The nanobody covered a mostly helical surface on the Ltp-like helix-turn-helix region of a putative host cell surface-exposed lipoprotein from Actinomycetes. This surface offered a tyrosine among small nonpolar side chains, a helix lined with glutamates, and a neighbouring loop bearing a glutamate and a histidine.

Target sequence: MGRPPPGDVHTLLDDIGAEESEADKVPIEWQNALTKADRYANRQHMSQARLYRQLTSDVGEGFTEEAAQYAIENVNADWNANALVKARNYQERQAMSVDRIYRQLTSEHGEGFTPEQAQYAIDNL

Starting nanobody: DVQLQASGGGSVQAGGSLRLSCVASQNVISKRIAGWYRQVPGSQRERVALIVGDATIYAGSVEGRFTISRDNAKNSIYLQMNNLKPEDSAVYYCRALFGRSYWGQGTQVTVSS

A model of the two together, with the target as the first chain:
Amino acid sequence: MGRPPPGDVHTLLDDIGAEESEADKVPIEWQNALTKADRYANRQHMSQARLYRQLTSDVGEGFTEEAAQYAIENVNADWNANALVKARNYQERQAMSVDRIYRQLTSEHGEGFTPEQAQYAIDNL
Amino acid sequence: DVQLQASGGGSVQAGGSLRLSCVASQNVISKRIAGWYRQVPGSQRERVALIVGDATIYAGSVEGRFTISRDNAKNSIYLQMNNLKPEDSAVYYCRALFGRSYWGQGTQVTVSS
Repeated sequence: MGRPPPGDVHTLLDDIGAEESEADKVPIEWQNALTKADRYANRQHMSQARLYRQLTSDVGEGFTEEAAQYAIENVNADWNANALVKARNYQERQAMSVDRIYRQLTSEHGEGFTPEQAQYAIDNL
Repeated sequence: DVQLQASGGGSVQAGGSLRLSCVASQNVISKRIAGWYRQVPGSQRERVALIVGDATIYAGSVEGRFTISRDNAKNSIYLQMNNLKPEDSAVYYCRALFGRSYWGQGTQVTVSS
């Protein structure tokens, strides 16, 4: 039965003494989204924005937005560290200038890091 | 019980600007995924702009023209819409994800040639 919000059904459970108790289980789709998020964030060093798109896109993982929210909120990742990894790769492997690296890091069609995360990366190259 | 109230829609000529506001009755926007969707009759609701953690995501069709922002003190998000086009005409809905989805009632945006 796993239940959802009004007018709908999902599955968010929030209770019970019996242990994970049938009622408090995180839905399997949400658990799977978190598993994928860990891999994308920590093995491929994605930004939060790119991760969200990857989790929810029909051509990517196809999770619901609720599952992606759960995944983003619970993944253990250092987004500044990810930006730095990407910046170093662009500099060392593609010989990009610092200015071009910044643009690549912050572009929504590139890496999708925030300006603050990209600046952190540039400051620590 | 969480309620989201969207406002700021209206009619403008192409090239014009509008600013949408969405106020939550509880603190369900701070540090949460929240944003704006739109729907034209007969179509599915499409994602327009979201705040995801510290980042923002925009649909390609609005990139560079729309800016989403959040004011945690007012439990509000906003959508600044510049250089509006007739294709932007739709009902705009705000959404907050806090354990489940909460949707605002929608505000109509109509852009005339």

Nothing was measured at the bench: every structure and outcome here was computed. Residues are numbered sequentially along each chain, without an antibody numbering scheme.

At the start, binder residues Ile33, Leu50, Val52 and Ile57 gathered around target Tyr52, while binder Arg32, Arg47 and Arg95 formed salt bridges with the acidic helix.

## Mutant 1: p.Asp54Glu

This substitution lengthened an acidic CDR2 side chain that only grazed target Gln48, Thr114 and Gln117. The predicted outcome was a binder on par with the starting design, which was retained. Glu54 brushed the same residues, so the extra reach apparently offered little, although binder Tyr58 gained a backbone hydrogen bond to target Glu108.

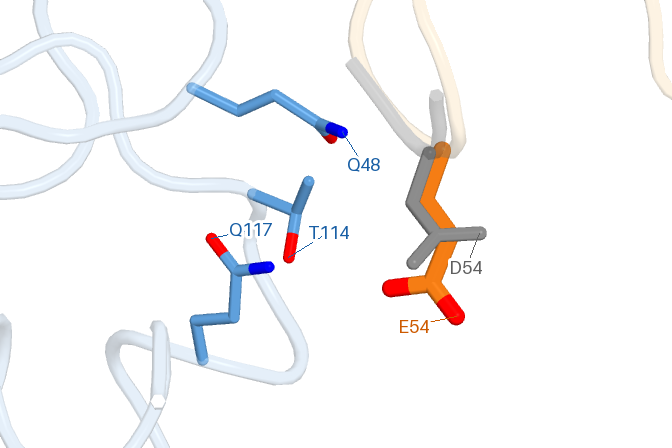
The p.Asp54Glu site, with the old side chain in gray, the new one in orange, and target Gln48, Thr114 and Gln117 in blue. Here and below, any dashes link polar atoms that lie close in one sampled model; some don't hold up in repeat predictions, and the text doesn't count them.

## Mutant 2: p.Gly99Glu

Glutamate replaced a CDR3 glycine that lay just within reach of target Trp30. My guess from the prediction was that this weakened binding, and glycine stayed. No reliable bound arrangement emerged, leaving no contacts to explain the result. The loop may have needed glycine's flexibility, or the acidic surface may have repelled the added charge.

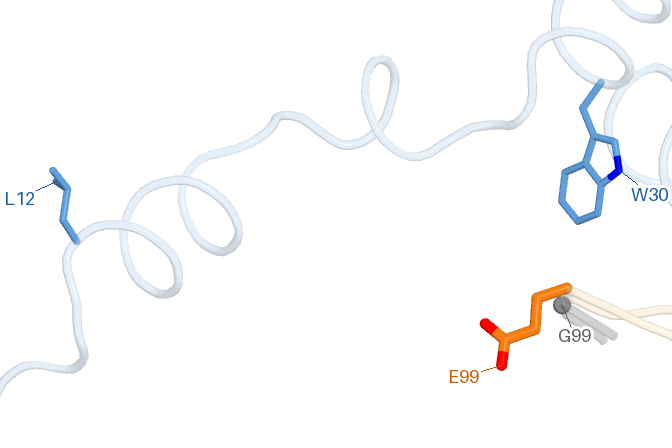
The p.Gly99Glu site with target Leu12 and Trp30.

## Mutant 3: p.Leu50Ser and p.Arg95Tyr

Leu50 in CDR2 had rested against target Tyr52, and Arg95 in CDR3 had formed salt bridges with target Glu65 and Glu66. Scoring the pair suggested far poorer binding, and it was dropped. The mutant could not be placed with confidence. Losing both a nonpolar contact and a charge pairing was a plausible cause, but their shares could not be separated.

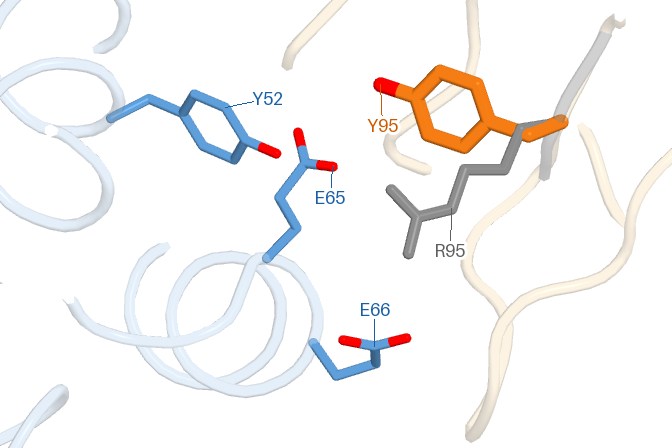
The p.Arg95Tyr site, laid onto the earlier design's pose, with target Tyr52, Glu65 and Glu66.

## Mutant 4: p.Ile33Ala and p.Ile57Val

Two isoleucines were shortened: Ile33 in CDR1, which touched target Tyr52 and Gln69, and Ile57 in CDR2, which touched target Ala49, Tyr52 and Arg53. The computed outcome was a likely looser binder than the best design so far, so both were restored. The binding position was uncertain, but trimming two side chains may have left target Tyr52 poorly covered.

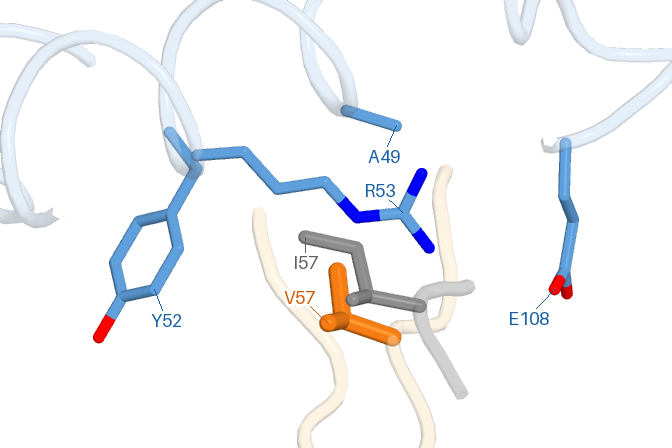
The p.Ile57Val site with target Ala49, Tyr52, Arg53 and Glu108.

## Mutant 5: p.Tyr58His and p.Phe98Ala

Tyr58 in CDR2 had leaned on target Glu108 and made a backbone hydrogen bond to target Arg53. Phe98 in CDR3 had no consistent partner. My reading of the prediction was that the pair strengthened binding, and both substitutions were carried forward.

His58 hydrogen-bonded to target Glu108 through both backbone and side chain, and binder Thr56 also bonded to it, while Ala98 skimmed target Gln69. Binder Arg47 and Glu63 lost their packing against target Tyr52 and Glu108, respectively. Better polar partners for that glutamate may explain the gain, though neither substitution was tested alone.

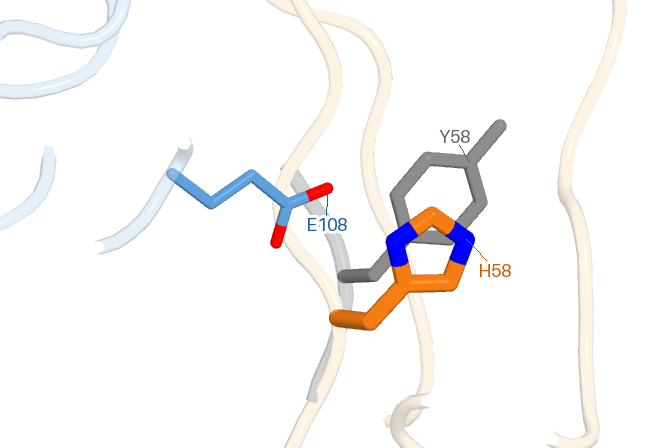
The p.Tyr58His site with target Glu108.

## Mutant 6: p.Leu97Ile

Leu97 in CDR3 had lain against target Glu66 and Gln69, with a backbone hydrogen bond to the latter. Scoring its isomer suggested essentially unchanged binding, and leucine stayed. Ile97 added packing against target Glu65 but lacked the hydrogen bond, perhaps an even trade.

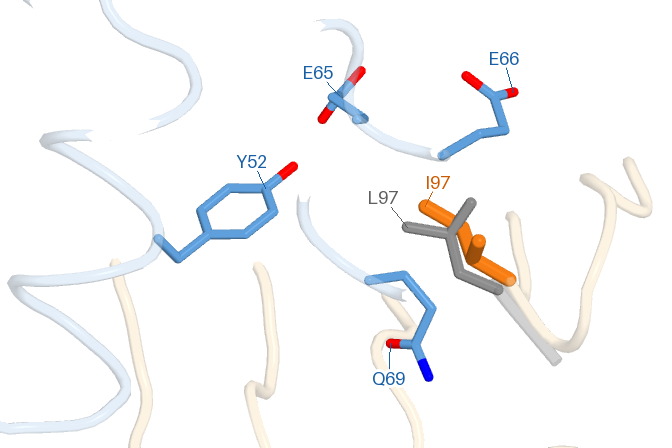
The p.Leu97Ile site with target Tyr52, Glu65, Glu66 and Gln69.

## Mutant 7: p.Gly53Tyr and p.Asp54Arg

In CDR2, Gly53 had faintly touched target Gln48, and Asp54 had sat near the like charge of target Glu116. The predicted outcome was a far looser binder, and neither substitution was kept. No dependable complex emerged. Reversing the charge could in principle have relieved repulsion, but two bulky side chains may have crowded or distorted the turn.

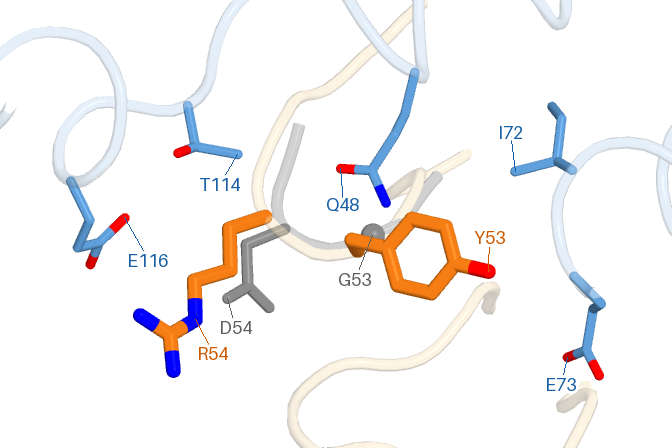
The p.Gly53Tyr and p.Asp54Arg sites with target Gln48, Ile72, Glu73, Thr114 and Glu116.

## Mutant 8: p.Ile57Asn

A polar amide replaced the isoleucine lying across target Ala49, Tyr52 and Arg53. My guess from the model was weaker binding, so Ile57 remained. Asn57 gave up that packing for a hydrogen bond to the backbone of target Glu108, and binder Tyr37 and Glu63 also lost packing contacts. The new bond apparently could not repay the lost nonpolar contact.

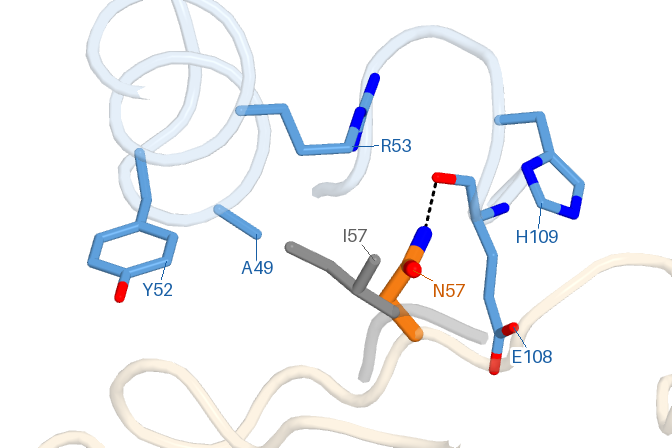
The p.Ile57Asn site with target Ala49, Tyr52, Arg53, Glu108 and His109.

## Mutant 9: p.Gly53Ser

Binder Gly53, in marginal contact with target Gln48, received a small hydroxyl side chain. Scoring suggested better binding, making this the best design so far. Ser53 hydrogen-bonded to Gln48, although binder Leu97 lost its backbone bond to target Gln69. Serine probably supplied a polar partner while remaining small enough for the turn.

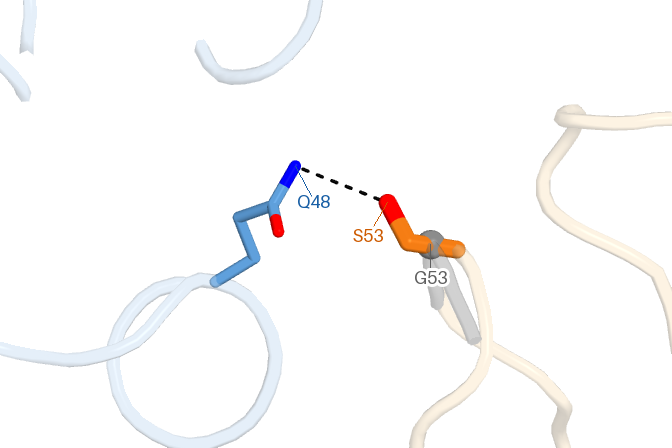
The p.Gly53Ser site with target Gln48.

## Mutant 10: p.Ile33Val and p.Val52Ile

This pair shrank binder Ile33, which touched target Tyr52 and Gln69, and enlarged binder Val52, which by then touched target Gln48, Ala49 and Tyr52. The computed outcome was a likely tighter binder, and both were adopted.

Val33 kept both partners, while Ile52 kept Gln48 and Tyr52, and binder Ser53 lost its hydrogen bond. These contacts did not explain the gain. Redistributing bulk around the target tyrosine may have improved the fit.

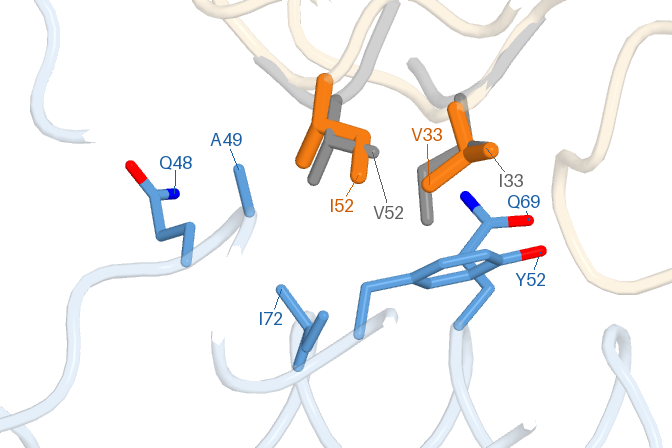
The p.Val52Ile and p.Ile33Val sites with target Gln48, Ala49, Tyr52, Gln69 and Ile72.

## Mutant 11: p.Ile52Leu

This substitution moved the branch point of the binder side chain resting on target Gln48 and Tyr52. I read the prediction as stronger binding, and leucine was carried forward.

Leu52 kept those partners and also reached target Ile72. Binder Ser53 regained its bond to target Gln48, Ile57 its packing on target Tyr52, and position 58 its backbone bond to target Arg53, while binder Thr56 and Ser101 lost hydrogen bonds. With size unchanged, leucine's shape probably helped CDR2 settle.

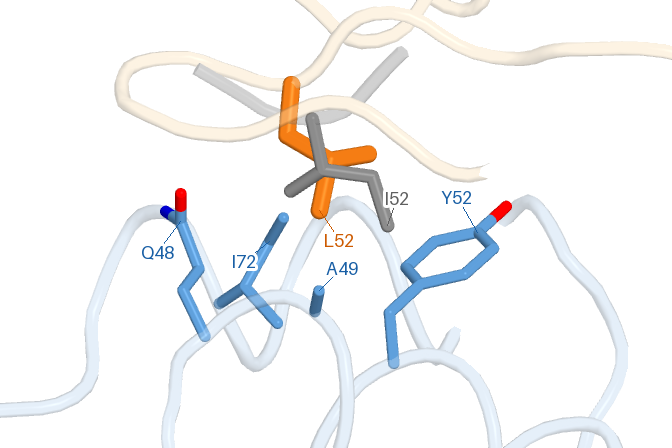
The p.Ile52Leu site with target Gln48, Ala49, Tyr52 and Ile72.

## Mutant 12: p.Asp54Ser and p.Ser101Arg

Binder Asp54 had made a backbone hydrogen bond to target Gln48, and Ser101 in CDR3 had scarcely reached target Glu66. Scoring the pair suggested poorer binding, and it was set aside.

Ser54 made backbone bonds to target Gln48 and Gln117, but Arg101 found no lasting partner despite the nearby acids. Binder Val33 and Ala55 gained backbone bonds and Gly99 lost one, so the contacts offered no clear reason for the decline.

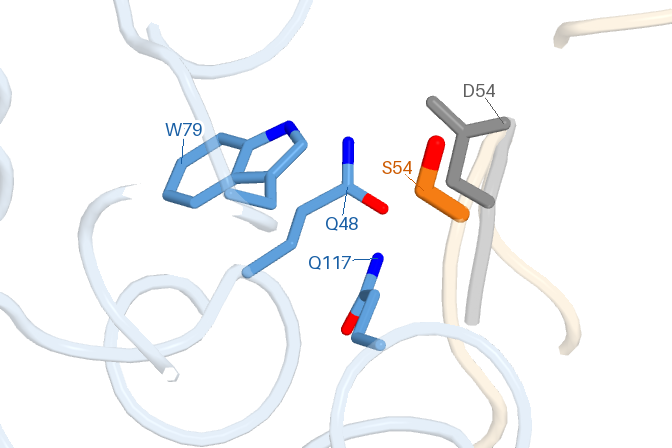
The p.Asp54Ser site with target Gln48, Trp79 and Gln117.

## Mutant 13: p.Val33Leu and p.Leu52Val

Binder Val33 and Leu52 had both touched target Tyr52 and Ile72, along with Gln69 and Gln48, respectively. The predicted outcome of swapping them was a far looser binder than the best design so far, which stood.

Leu33 no longer reached target Ile72, and Val52 missed target Gln48. Binder Leu97 regained a backbone bond, but Arg32 and Tyr37 lost packing and Arg47 lost its bond to target Thr56. Since composition was unchanged, the placement of bulk seemed to matter.

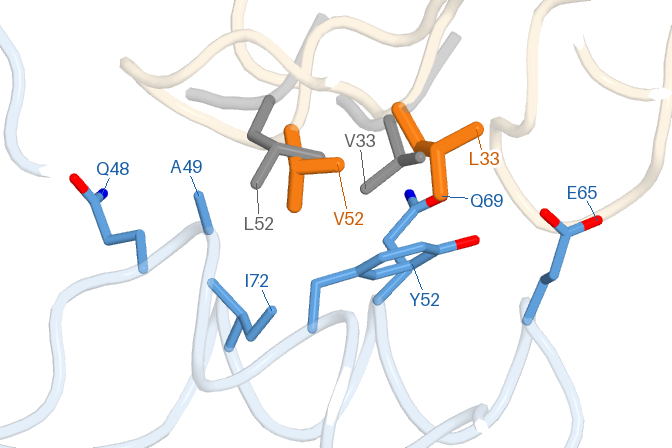
The p.Val33Leu and p.Leu52Val sites with target Gln48, Tyr52, Gln69 and Ile72 among their neighbours.

## Mutant 14: p.Ala55Gly

This removed the CDR2 methyl group that sat against target Ala49. My guess from the computation was much weaker binding, and alanine stayed. The nanobody had no convincing placement. Glycine may have both removed a snug contact and made the turn too flexible.

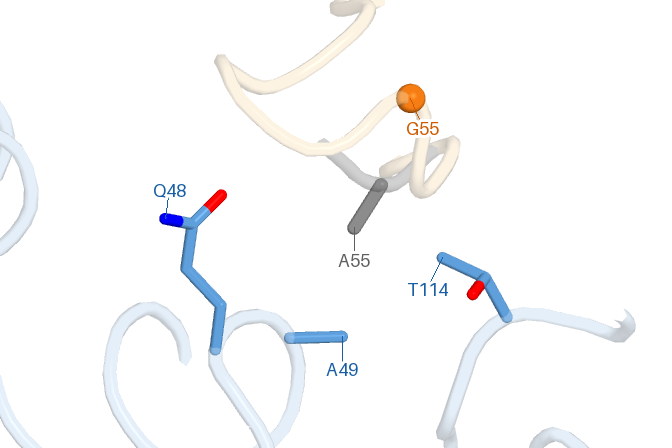
The p.Ala55Gly site with target Gln48, Ala49 and Thr114.

## Mutant 15: p.Arg32Tyr

Arg32 in CDR1 had lain against target Glu73 and formed a salt bridge with it. Scoring suggested about the same binding, so arginine remained. Tyr32 rested on target Gln69 instead, and a backbone bond to that glutamine passed from binder Gly99 to Val33. The new packing may have offset the lost salt bridge.

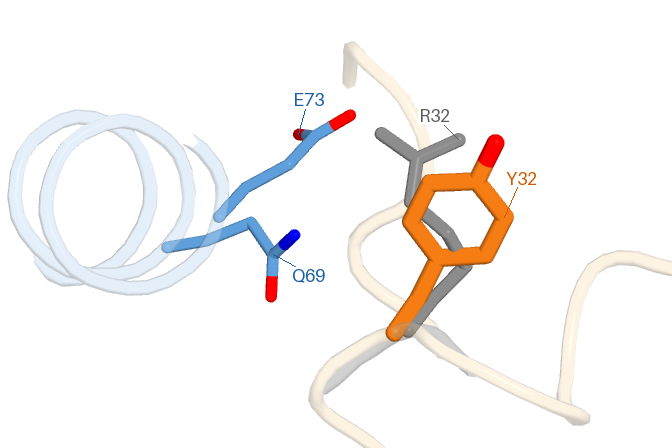
The p.Arg32Tyr site with target Gln69 and Glu73.

## Mutant 16: p.Arg95Phe and p.Arg100Lys

In CDR3, Arg95 had paired with target Glu65 and Glu66, whereas Arg100 had no stable contact. The computed outcome was a likely looser binder, and both arginines were retained.

Phe95 touched target Glu65 without either salt bridge, and Lys100 just brushed target Glu66, amid scattered gains and losses elsewhere. Lost charge pairing was the likeliest cause, consistent with mutant 3, although position 95 was never changed alone.

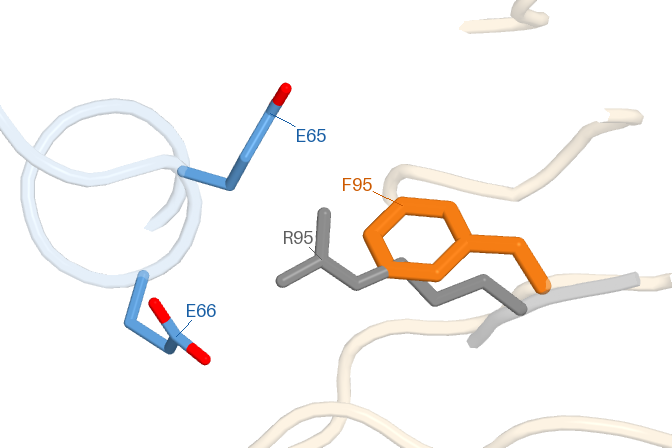
The p.Arg95Phe site with target Glu65 and Glu66.

## The resulting design

The overall best was mutant 11: DVQLQASGGGSVQAGGSLRLSCVASQNVISKRVAGWYRQVPGSQRERVALILSDATIHAGSVEGRFTISRDNAKNSIYLQMNNLKPEDSAVYYCRALAGRSYWGQGTQVTVSS

It carried p.Ile33Val, p.Val52Leu, p.Gly53Ser, p.Tyr58His and p.Phe98Ala. Its interface was modelled with confidence, and its predicted binding was far better than at the start.

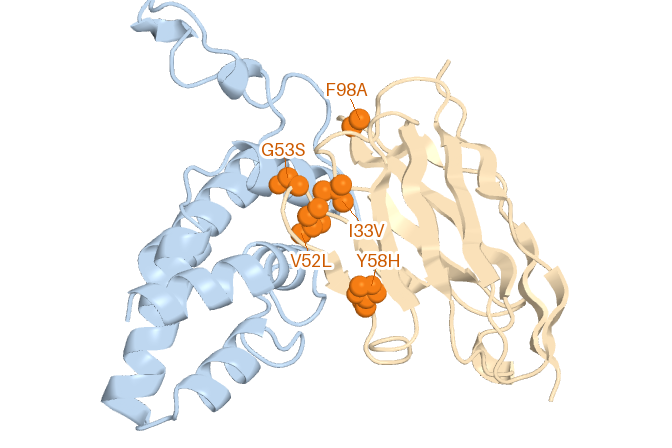
The whole final complex, with the target in pale blue, the binder in pale orange and side chains differing from the start as orange spheres.

The predictions favored closely fitted nonpolar side chains around target Ala49, Tyr52 and Ile72: binder Val33, Leu50, Leu52, Ala55 and Ile57, with single substitutions supporting the last three. Beside this patch, they favored a small polar Ser53 facing target Gln48 and, on evidence from a paired change, His58 facing target Glu108. Binder Arg95 appeared to suit target Glu65 and Glu66, joined at Glu65 by the untested framework residues Tyr37 and Arg47.

Tyrosine at binder position 32, glutamate at 54 and isoleucine at 97 were tolerated without benefit. The predictions argued against glycine at 55, asparagine at 57 and glutamate at 99. Paired changes also warned against crowding positions 53 and 54, swapping the side chains at 33 and 52, or replacing the positive charge at 95 with an aromatic ring.